# Designing a nanobody against an integron gene cassette protein

This site on an integron gene cassette protein from Actinomycetes poses a mixed chemical problem. Tryptophans and aliphatic side chains lie among acidic and basic residues, across strands and loops. A binder must cover nonpolar surface while compensating the polar groups that it takes away from water.

Target sequence: MTHEVLRGVAWPYPDGQFPQHLGIVVHRTVLEGEEPARLVTHWDDGDWTMADGVNDPNGNAALVCVEHMVAMDDTLAPLATMPPGTQAWRWKSSDPWTIEPHEIEAQA

Starting nanobody: QLQLVESGGGLVQAGGSMRLSCAASGSIINYAVGWHRQAPGKQRELVAAIRSDVTYYDDSVKGRFTISRDNTKNTVYLQMNSLKVEDTAVYYCARSSEQSFRFDYWGQGTQVTVSS

Backbone model:
Amino acid sequence: MTHEVLRGVAWPYPDGQFPQHLGIVVHRTVLEGEEPARLVTHWDDGDWTMADGVNDPNGNAALVCVEHMVAMDDTLAPLATMPPGTQAWRWKSSDPWTIEPHEIEAQA
Amino acid sequence: QLQLVESGGGLVQAGGSMRLSCAASGSIINYAVGWHRQAPGKQRELVAAIRSDVTYYDDSVKGRFTISRDNTKNTVYLQMNSLKVEDTAVYYCARSSEQSFRFDYWGQGTQVTVSS
Repeated sequence: MTHEVLRGVAWPYPDGQFPQHLGIVVHRTVLEGEEPARLVTHWDDGDWTMADGVNDPNGNAALVCVEHMVAMDDTLAPLATMPPGTQAWRWKSSDPWTIEPHEIEAQA
Repeated sequence: QLQLVESGGGLVQAGGSMRLSCAASGSIINYAVGWHRQAPGKQRELVAAIRSDVTYYDDSVKGRFTISRDNTKNTVYLQMNSLKVEDTAVYYCARSSEQSFRFDYWGQGTQVTVSS
């Protein structure tokens, strides 16, 4: 049985749950279980990304269904209530998530 | 460009205390700032870090070292108590790239030497 990866699903999600097949871009270290997820970003454009926070995610990521990632780490499930423009982060996988605005400060 | 300047290092006897300071020329708000150390012949290791007042400590220093920041002075401190000879190293302050834990901006380091 095949399924499609969904993009552009409007937030907020029904029942505060990630939609089935919602797409998330995940760095391969997290996807392959080498590192825990430490940064989860819900971007202003509605896209989601996930990284380990310590390795460079550029050029080594895959688009997967978010339910696959929740099956690996159930601490991700409550993040479905994060509005666009926020980031969840933690120092260690045993720490609770800290959720805050995702912003870039320019250097003078 | 961002500059980080460490100060406060020196010689201290085992069991003593020392406070390191890291003054930044630009904003440290919303960034991770970490203290790293490197002993001769060893790899550089993250010792303590802080982001949004949430702290991290390596197990080897937990309970002995305290990281703090003063955002109005763009300065991060490392209070080191109960120092051991094994804490001897060059201590580096580093700031992350935007909203990550990858430390891309580094100071020149300050030597901490703990004598028995």

Every structure and binding outcome described here comes from computational prediction, and none has been measured. Residues are numbered sequentially along each chain, not by an antibody scheme. Each mutant is built on and compared with the incumbent, the best design so far.

## Mutant 1

Problem: What does R51Y/E98F, in CDR2 and CDR3 respectively, do to the starting nanobody?

Solution: It is predicted to weaken binding greatly. Binder R51 hydrogen-bonds to target Q87, lies against W89 and forms a salt bridge with E100, while binder E98 has no lasting contact. The mutant cannot be placed reliably. Tyrosine's inability to form the salt bridge is a plausible cause.

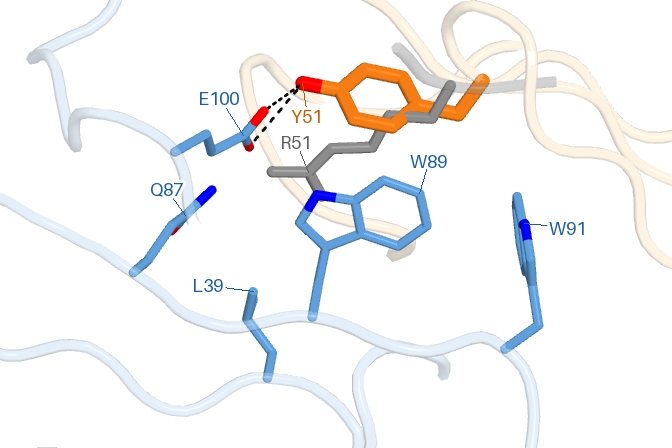
R51Y near target Q87, W89 and E100, with the old side chain gray, the new one orange and target residues blue. Only one of the repeated predictions is pictured each time, with dashes for its possible hydrogen bonds; the text counts only contacts that most of the models share.

## Mutant 2

Problem: How does the starting design respond to A32W/Q99T?

Solution: Predicted binding weakens sharply, and no dependable pose emerges. In CDR1, A32 only grazes target W91. In CDR3, Q99 hydrogen-bonds to target H102 and the backbone of P101 and E103. Threonine may be too short for those bonds, or tryptophan too large for position 32.

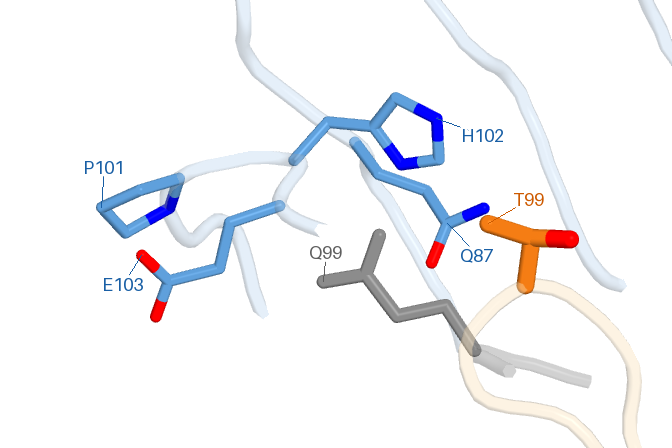
Q99T, overlaid on the incumbent's pose, near target Q87, P101, H102 and E103.

## Mutant 3

Problem: What follows from R51D/S52T, two neighbours in CDR2?

Solution: The pair is predicted to weaken binding severely. Both original residues engage target E100, R51 by a salt bridge and S52 by a hydrogen bond. The mutant's placement is uncertain, but aspartate would presumably bring repulsion where arginine offers attraction.

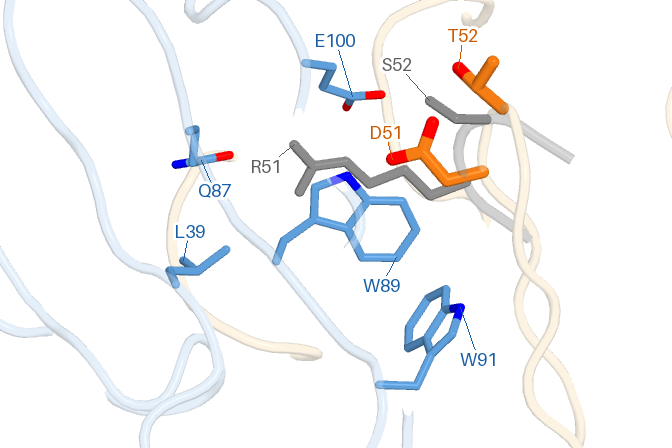
R51D/S52T, overlaid on the incumbent's pose, near target Q87, W89 and E100.

## Mutant 4

Problem: What happens when Y56N/F101L replaces an aromatic ring in both CDR2 and CDR3?

Solution: Binding is predicted to strengthen greatly, and this becomes the incumbent. Binder N56 touches target W91, as tyrosine did. L101 gives up phenylalanine's packing against target G53 and R90, but keeps R38, L39, W89, W91 and the backbone hydrogen bond with G53. Binder R102 gains a bond to the target N55 backbone. The smaller leucine may let CDR3 settle better, although neither mutation is tested alone.

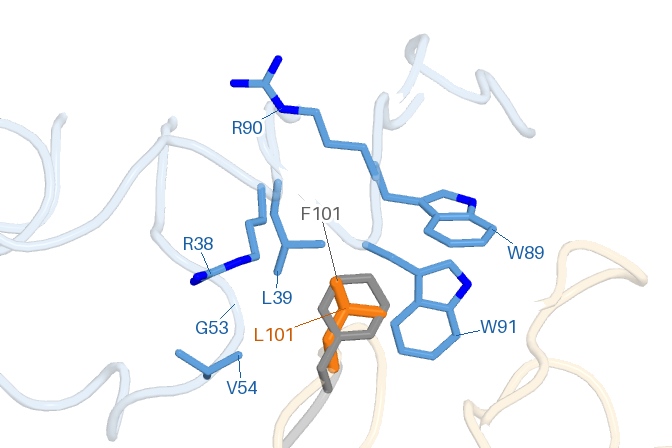
F101L among target R38, L39, G53, W89, R90 and W91.

## Mutant 5

Problem: How does the new incumbent take two tyrosines, S52Y/R102Y?

Solution: They are predicted to weaken binding substantially. Y52 loses serine's hydrogen bond to target E100 and merely brushes that residue and W89. Y102 keeps the backbone bond with target G53 and lies along N55, D56 and P57, but lacks arginine's bond to N55 and salt bridge with D56. Binder L101 also leaves target L39. These losses apparently outweigh the hydrogen bonds that binder Q99 gains.

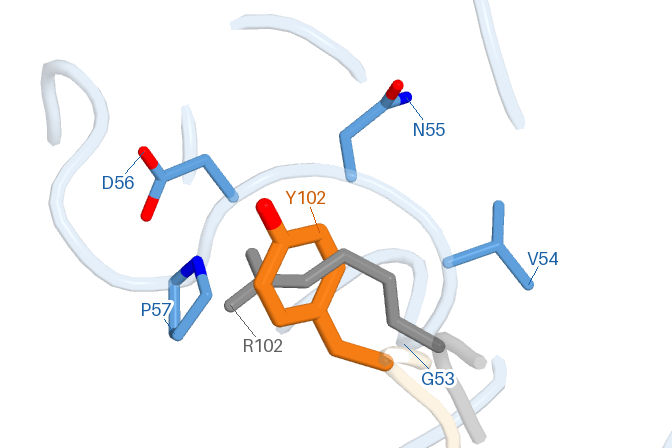
R102Y beside the target loop from G53 to P57.

## Mutant 6

Problem: What is the effect of N30Y/R102N, in CDR1 and CDR3?

Solution: Binding is expected to weaken. Y30 makes new contacts with target E100, P101 and E103, and binder Y31 and R95 reach E105. However, N102 holds only target V54, abandoning G53, N55 and D56, and binder Q99 lets go of H102. The added contacts seem not to repay the loosened CDR3.

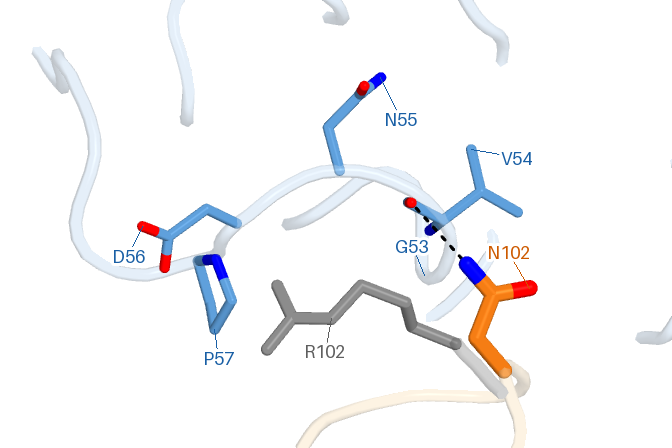
R102N with target G53, V54, N55, D56 and P57.

## Mutant 7

Problem: What if Q99V/L101Q swaps the polar and nonpolar character of two CDR3 positions?

Solution: The swap is predicted to weaken binding. V99 loses the hydrogen bonds to target H102 and E103. Q101 retains G53 and W91 and bonds to the R90 backbone, but no longer rests against R38, L39 or W89. An amide probably suits this largely nonpolar patch less well than leucine, though either mutation could be responsible.

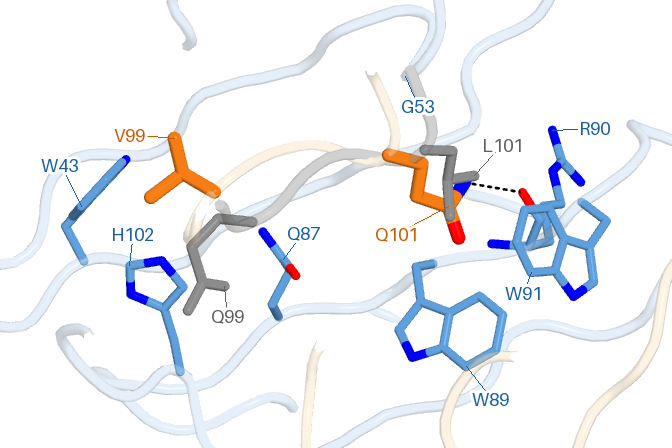
Q99V/L101Q near target G53, Q87, W89, R90, W91 and H102.

## Mutant 8

Problem: How does CDR3 fare with two new aromatic residues, Q99F/R102Y?

Solution: This mutant is predicted to strengthen binding and takes over as incumbent. F99 loses glutamine's bonds to target H102 and E103, but still lies against H102 and bonds to Q87 through its backbone. Y102 keeps the G53 backbone bond and covers target V54 through P57. Broad ring contacts may compensate for the lost polar ones. Since mutant 5 also contains R102Y, S52Y now looks the likelier liability there.

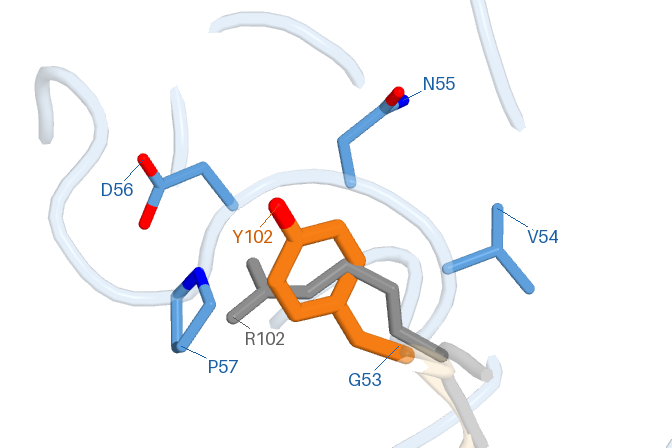
R102Y alongside target residues G53 to P57.

## Mutant 9

Problem: With Y56N/Q99F/F101L/R102Y in place, what does I50L/F99S do?

Solution: It weakens predicted binding. CDR2 position 50 hardly reaches target W91 with either side chain. S99 keeps the backbone bond to Q87 and exchanges packing against H102 for a hydrogen bond. Binder E98 gains a bond to target E105, while L101 loses R38. Removal of the ring is the likelier cost.

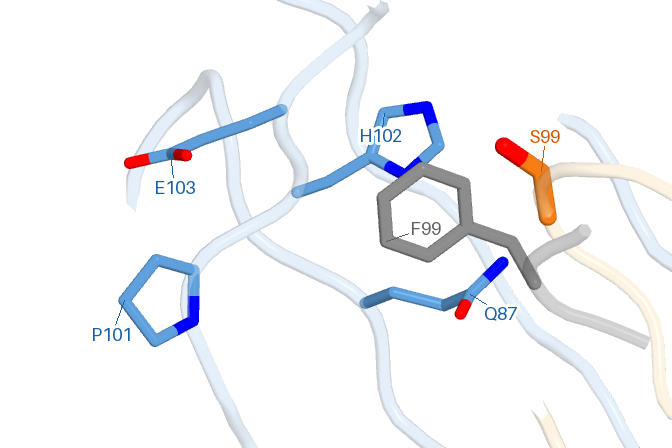
F99S near target Q87, P101, H102 and E103.

## Mutant 10

Problem: What if that serine comes with a larger ring at 102, as F99S/Y102W?

Solution: Binding is predicted to weaken greatly. S99 bonds to target H102 but lacks the Q87 bond, and binder A32 loses target W91. W102 keeps all of tyrosine's contacts and adds packing against G53, so its own contacts explain no penalty. Its bulk might shift the surrounding interface.

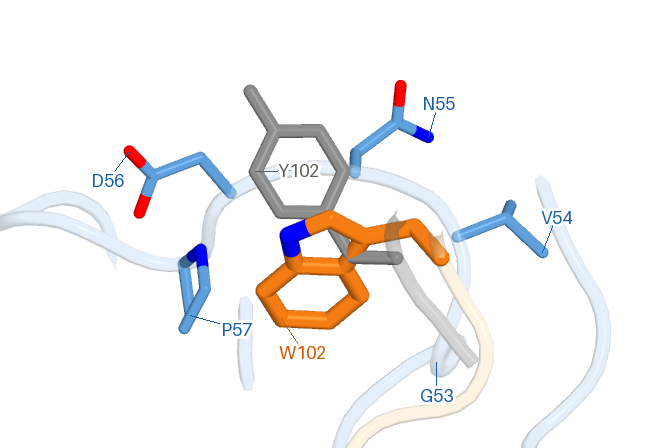
Y102W beside target G53, V54, N55, D56 and P57.

## Mutant 11

Problem: How do charges at these positions, F99E/Y102K, compare with rings?

Solution: The charges are predicted to weaken binding. E99 hydrogen-bonds to target Q87 and H102 and stays against H102. K102 retains the G53 bond and touches target V54 and N55, but loses D56 and P57 and forms no salt bridge. Reduced coverage of this loop may matter more than the added polar bonding.

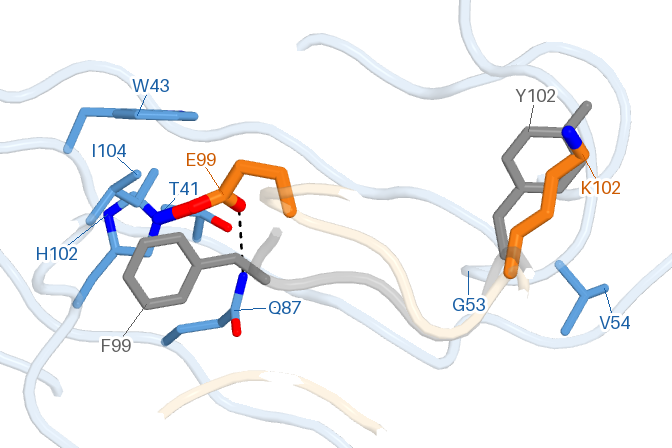
F99E/Y102K near target G53, V54, Q87 and H102.

## Mutant 12

Problem: What comes of the chemically conservative CDR2 pair A49V/R51K?

Solution: A large weakening of binding is predicted. V49 contacts target W91, as alanine does. K51 keeps the E100 salt bridge and lies against W89 and W91, but the Q87 hydrogen bond disappears, and binder L101 loses W89. Charge alone may not replace arginine's flat, multiply bonding guanidinium group, although valine's bulk could contribute.

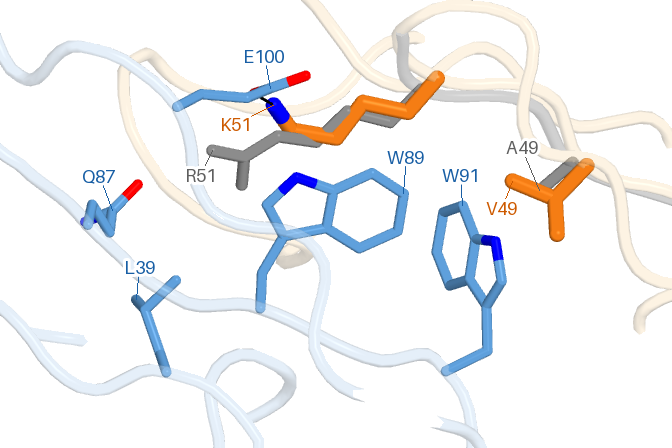
A49V/R51K with target Q87, W89, W91 and E100.

## Mutant 13

Problem: How does R51G/F99M change the incumbent?

Solution: It is predicted to weaken binding drastically, leaving no trustworthy pose. Glycine has no side chain to take over arginine's contacts with target Q87, W89 and E100, and methionine replaces the ring beside H102. Every R51 replacement so far accompanies a large loss, which implicates that position without isolating it.

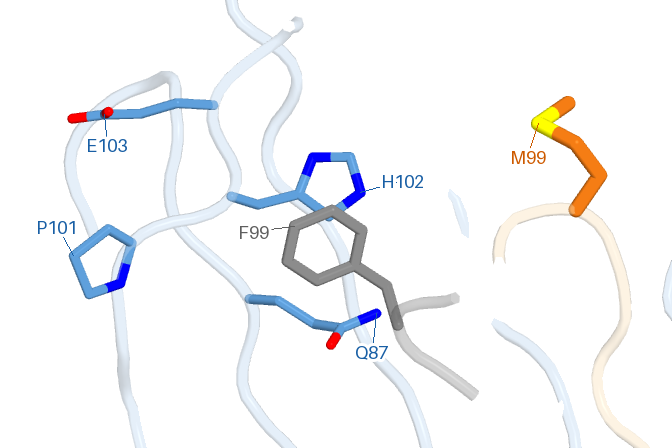
F99M, overlaid on the incumbent's pose, near target Q87 and H102.

## Mutant 14

Problem: What results from enlarging two side chains with I50W/F99Y?

Solution: Modelled binding weakens. W50 still only skims target W91. Y99 preserves the Q87 and H102 contacts and adds packing and a hydrogen bond at E103. The contacts do not explain this result; tryptophan may fit poorly within the nanobody itself.

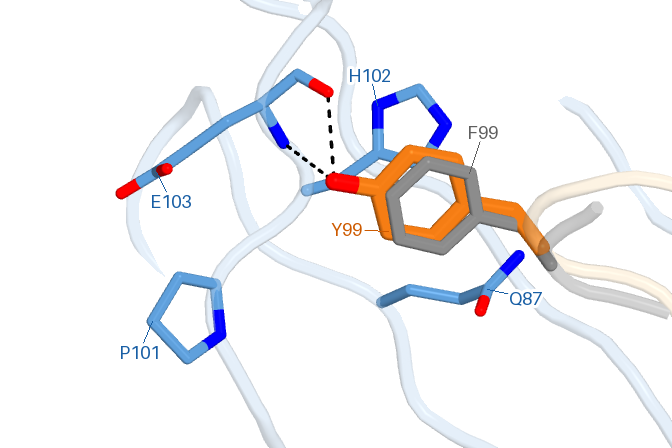
F99Y near target Q87, H102 and E103.

## Mutant 15

Problem: What does N56Y/S100T do, restoring a CDR2 tyrosine and adding a methyl group in CDR3?

Solution: The combination is predicted to strengthen binding, and both mutations are carried forward. Binder Y56 spans target W91 and K92, where asparagine reaches only W91. T100 sits against target L39, which serine scarcely meets. Both add packing, so either or both may supply the gain.

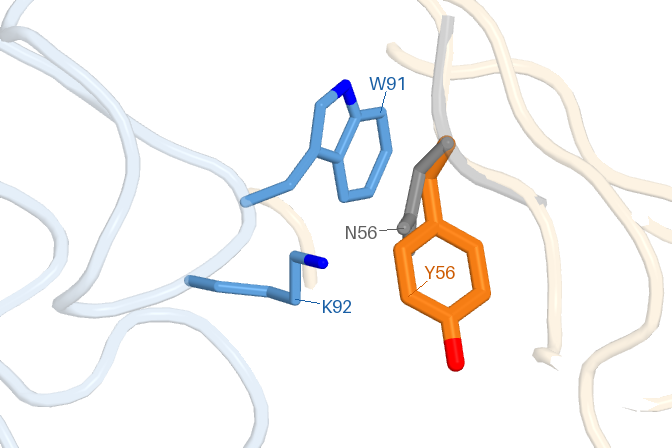
N56Y beside target W91 and K92.

## Mutant 16

Problem: How does this incumbent respond to S52D/Y56L in CDR2?

Solution: Binding is predicted to weaken. L56 maintains contact with target W91 and K92. D52 touches W89, but replaces serine's hydrogen bond to E100 with a nearby negative charge. Repulsion between the carboxylates is the most natural explanation.

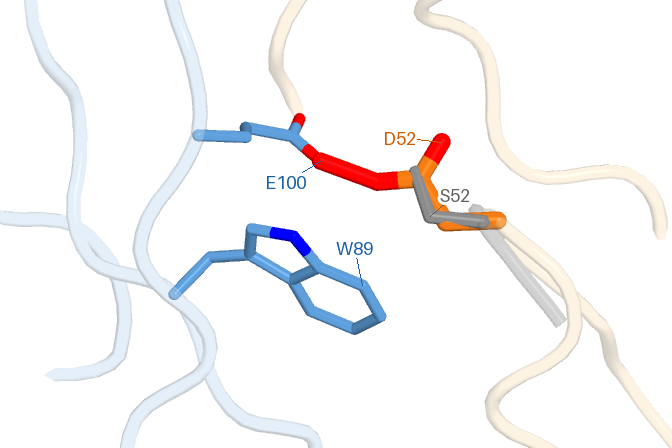
S52D beside target W89 and E100.

## Mutant 17

Problem: What happens with F99N/Y102R, which brings an amide and arginine back to CDR3?

Solution: These mutations are expected to weaken binding. N99 keeps the contacts with target Q87 and H102 and adds a hydrogen bond to H102. R102 holds G53 through D56 but misses P57, and its earlier salt bridge does not return. Binder T100 also loses target L39. Packing again appears to count for more than an extra polar bond.

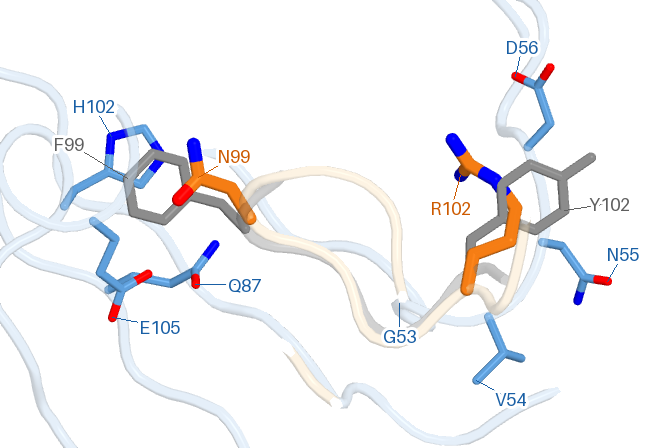
F99N/Y102R near target G53 to D56, Q87 and H102.

## Mutant 18

Problem: What is the effect of V54Y/L101I, in CDR2 and CDR3?

Solution: Predicted binding weakens steeply, with no reliable placement. Binder V54 rests on target W89 and bonds to W91 through its backbone, while L101 fits against R38, W89 and W91. Tyrosine's size or isoleucine's branch near the backbone could disturb this shared surface.

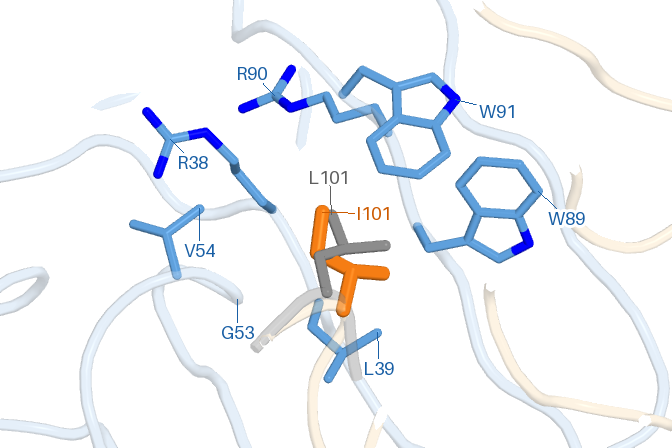
L101I among target R38, L39, G53, W89 and W91.

## The final design and what the target wants

Mutant 15 is the best design overall, predicted to bind far more strongly than the start. Because Y56 is restored, its net mutations are Q99F/S100T/F101L/R102Y, all in CDR3.

Final sequence: QLQLVESGGGLVQAGGSMRLSCAASGSIINYAVGWHRQAPGKQRELVAAIRSDVTYYDDSVKGRFTISRDNTKNTVYLQMNSLKVEDTAVYYCARSSEFTLYFDYWGQGTQVTVSS

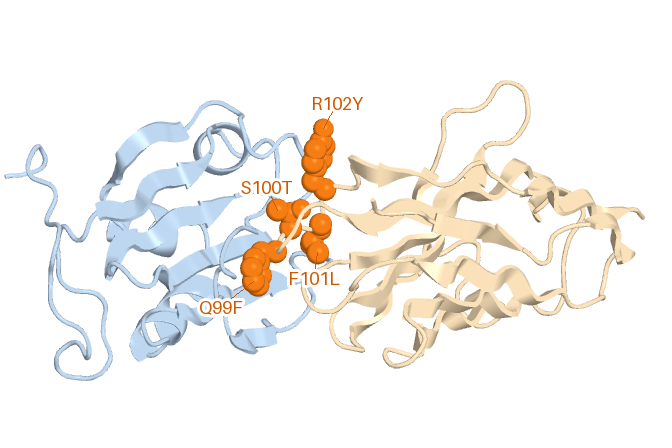
The final complex, with the target pale blue, the binder pale orange and side chains that differ from the start as orange spheres.

The predictions favor a binder that surrounds target W89 and W91. Binder V54 and L101 engage both, while A32, A49, Y56 and F103 add contact with W91. Beside them, CDR2 does best with arginine at 51, linking target Q87, W89 and E100, and a small hydrogen-bond donor, serine, at 52.

In CDR3, the predictions favor close packing supported by backbone hydrogen bonds to target Q87 and G53. That means phenylalanine at 99 against H102, threonine at 100 against L39, leucine at 101 on the tryptophans, and tyrosine at 102 along the target loop from V54 to P57.

They argue against replacing R51, putting an acid or large ring at 52, adding bulk at 54, using glutamine or isoleucine at 101, or exchanging the rings at 99 and 102 for small polar or charged side chains. Tryptophan at 32, 50 or 102 also accompanies weaker predicted binding. Since all mutations come in pairs, each single-position preference remains an inference.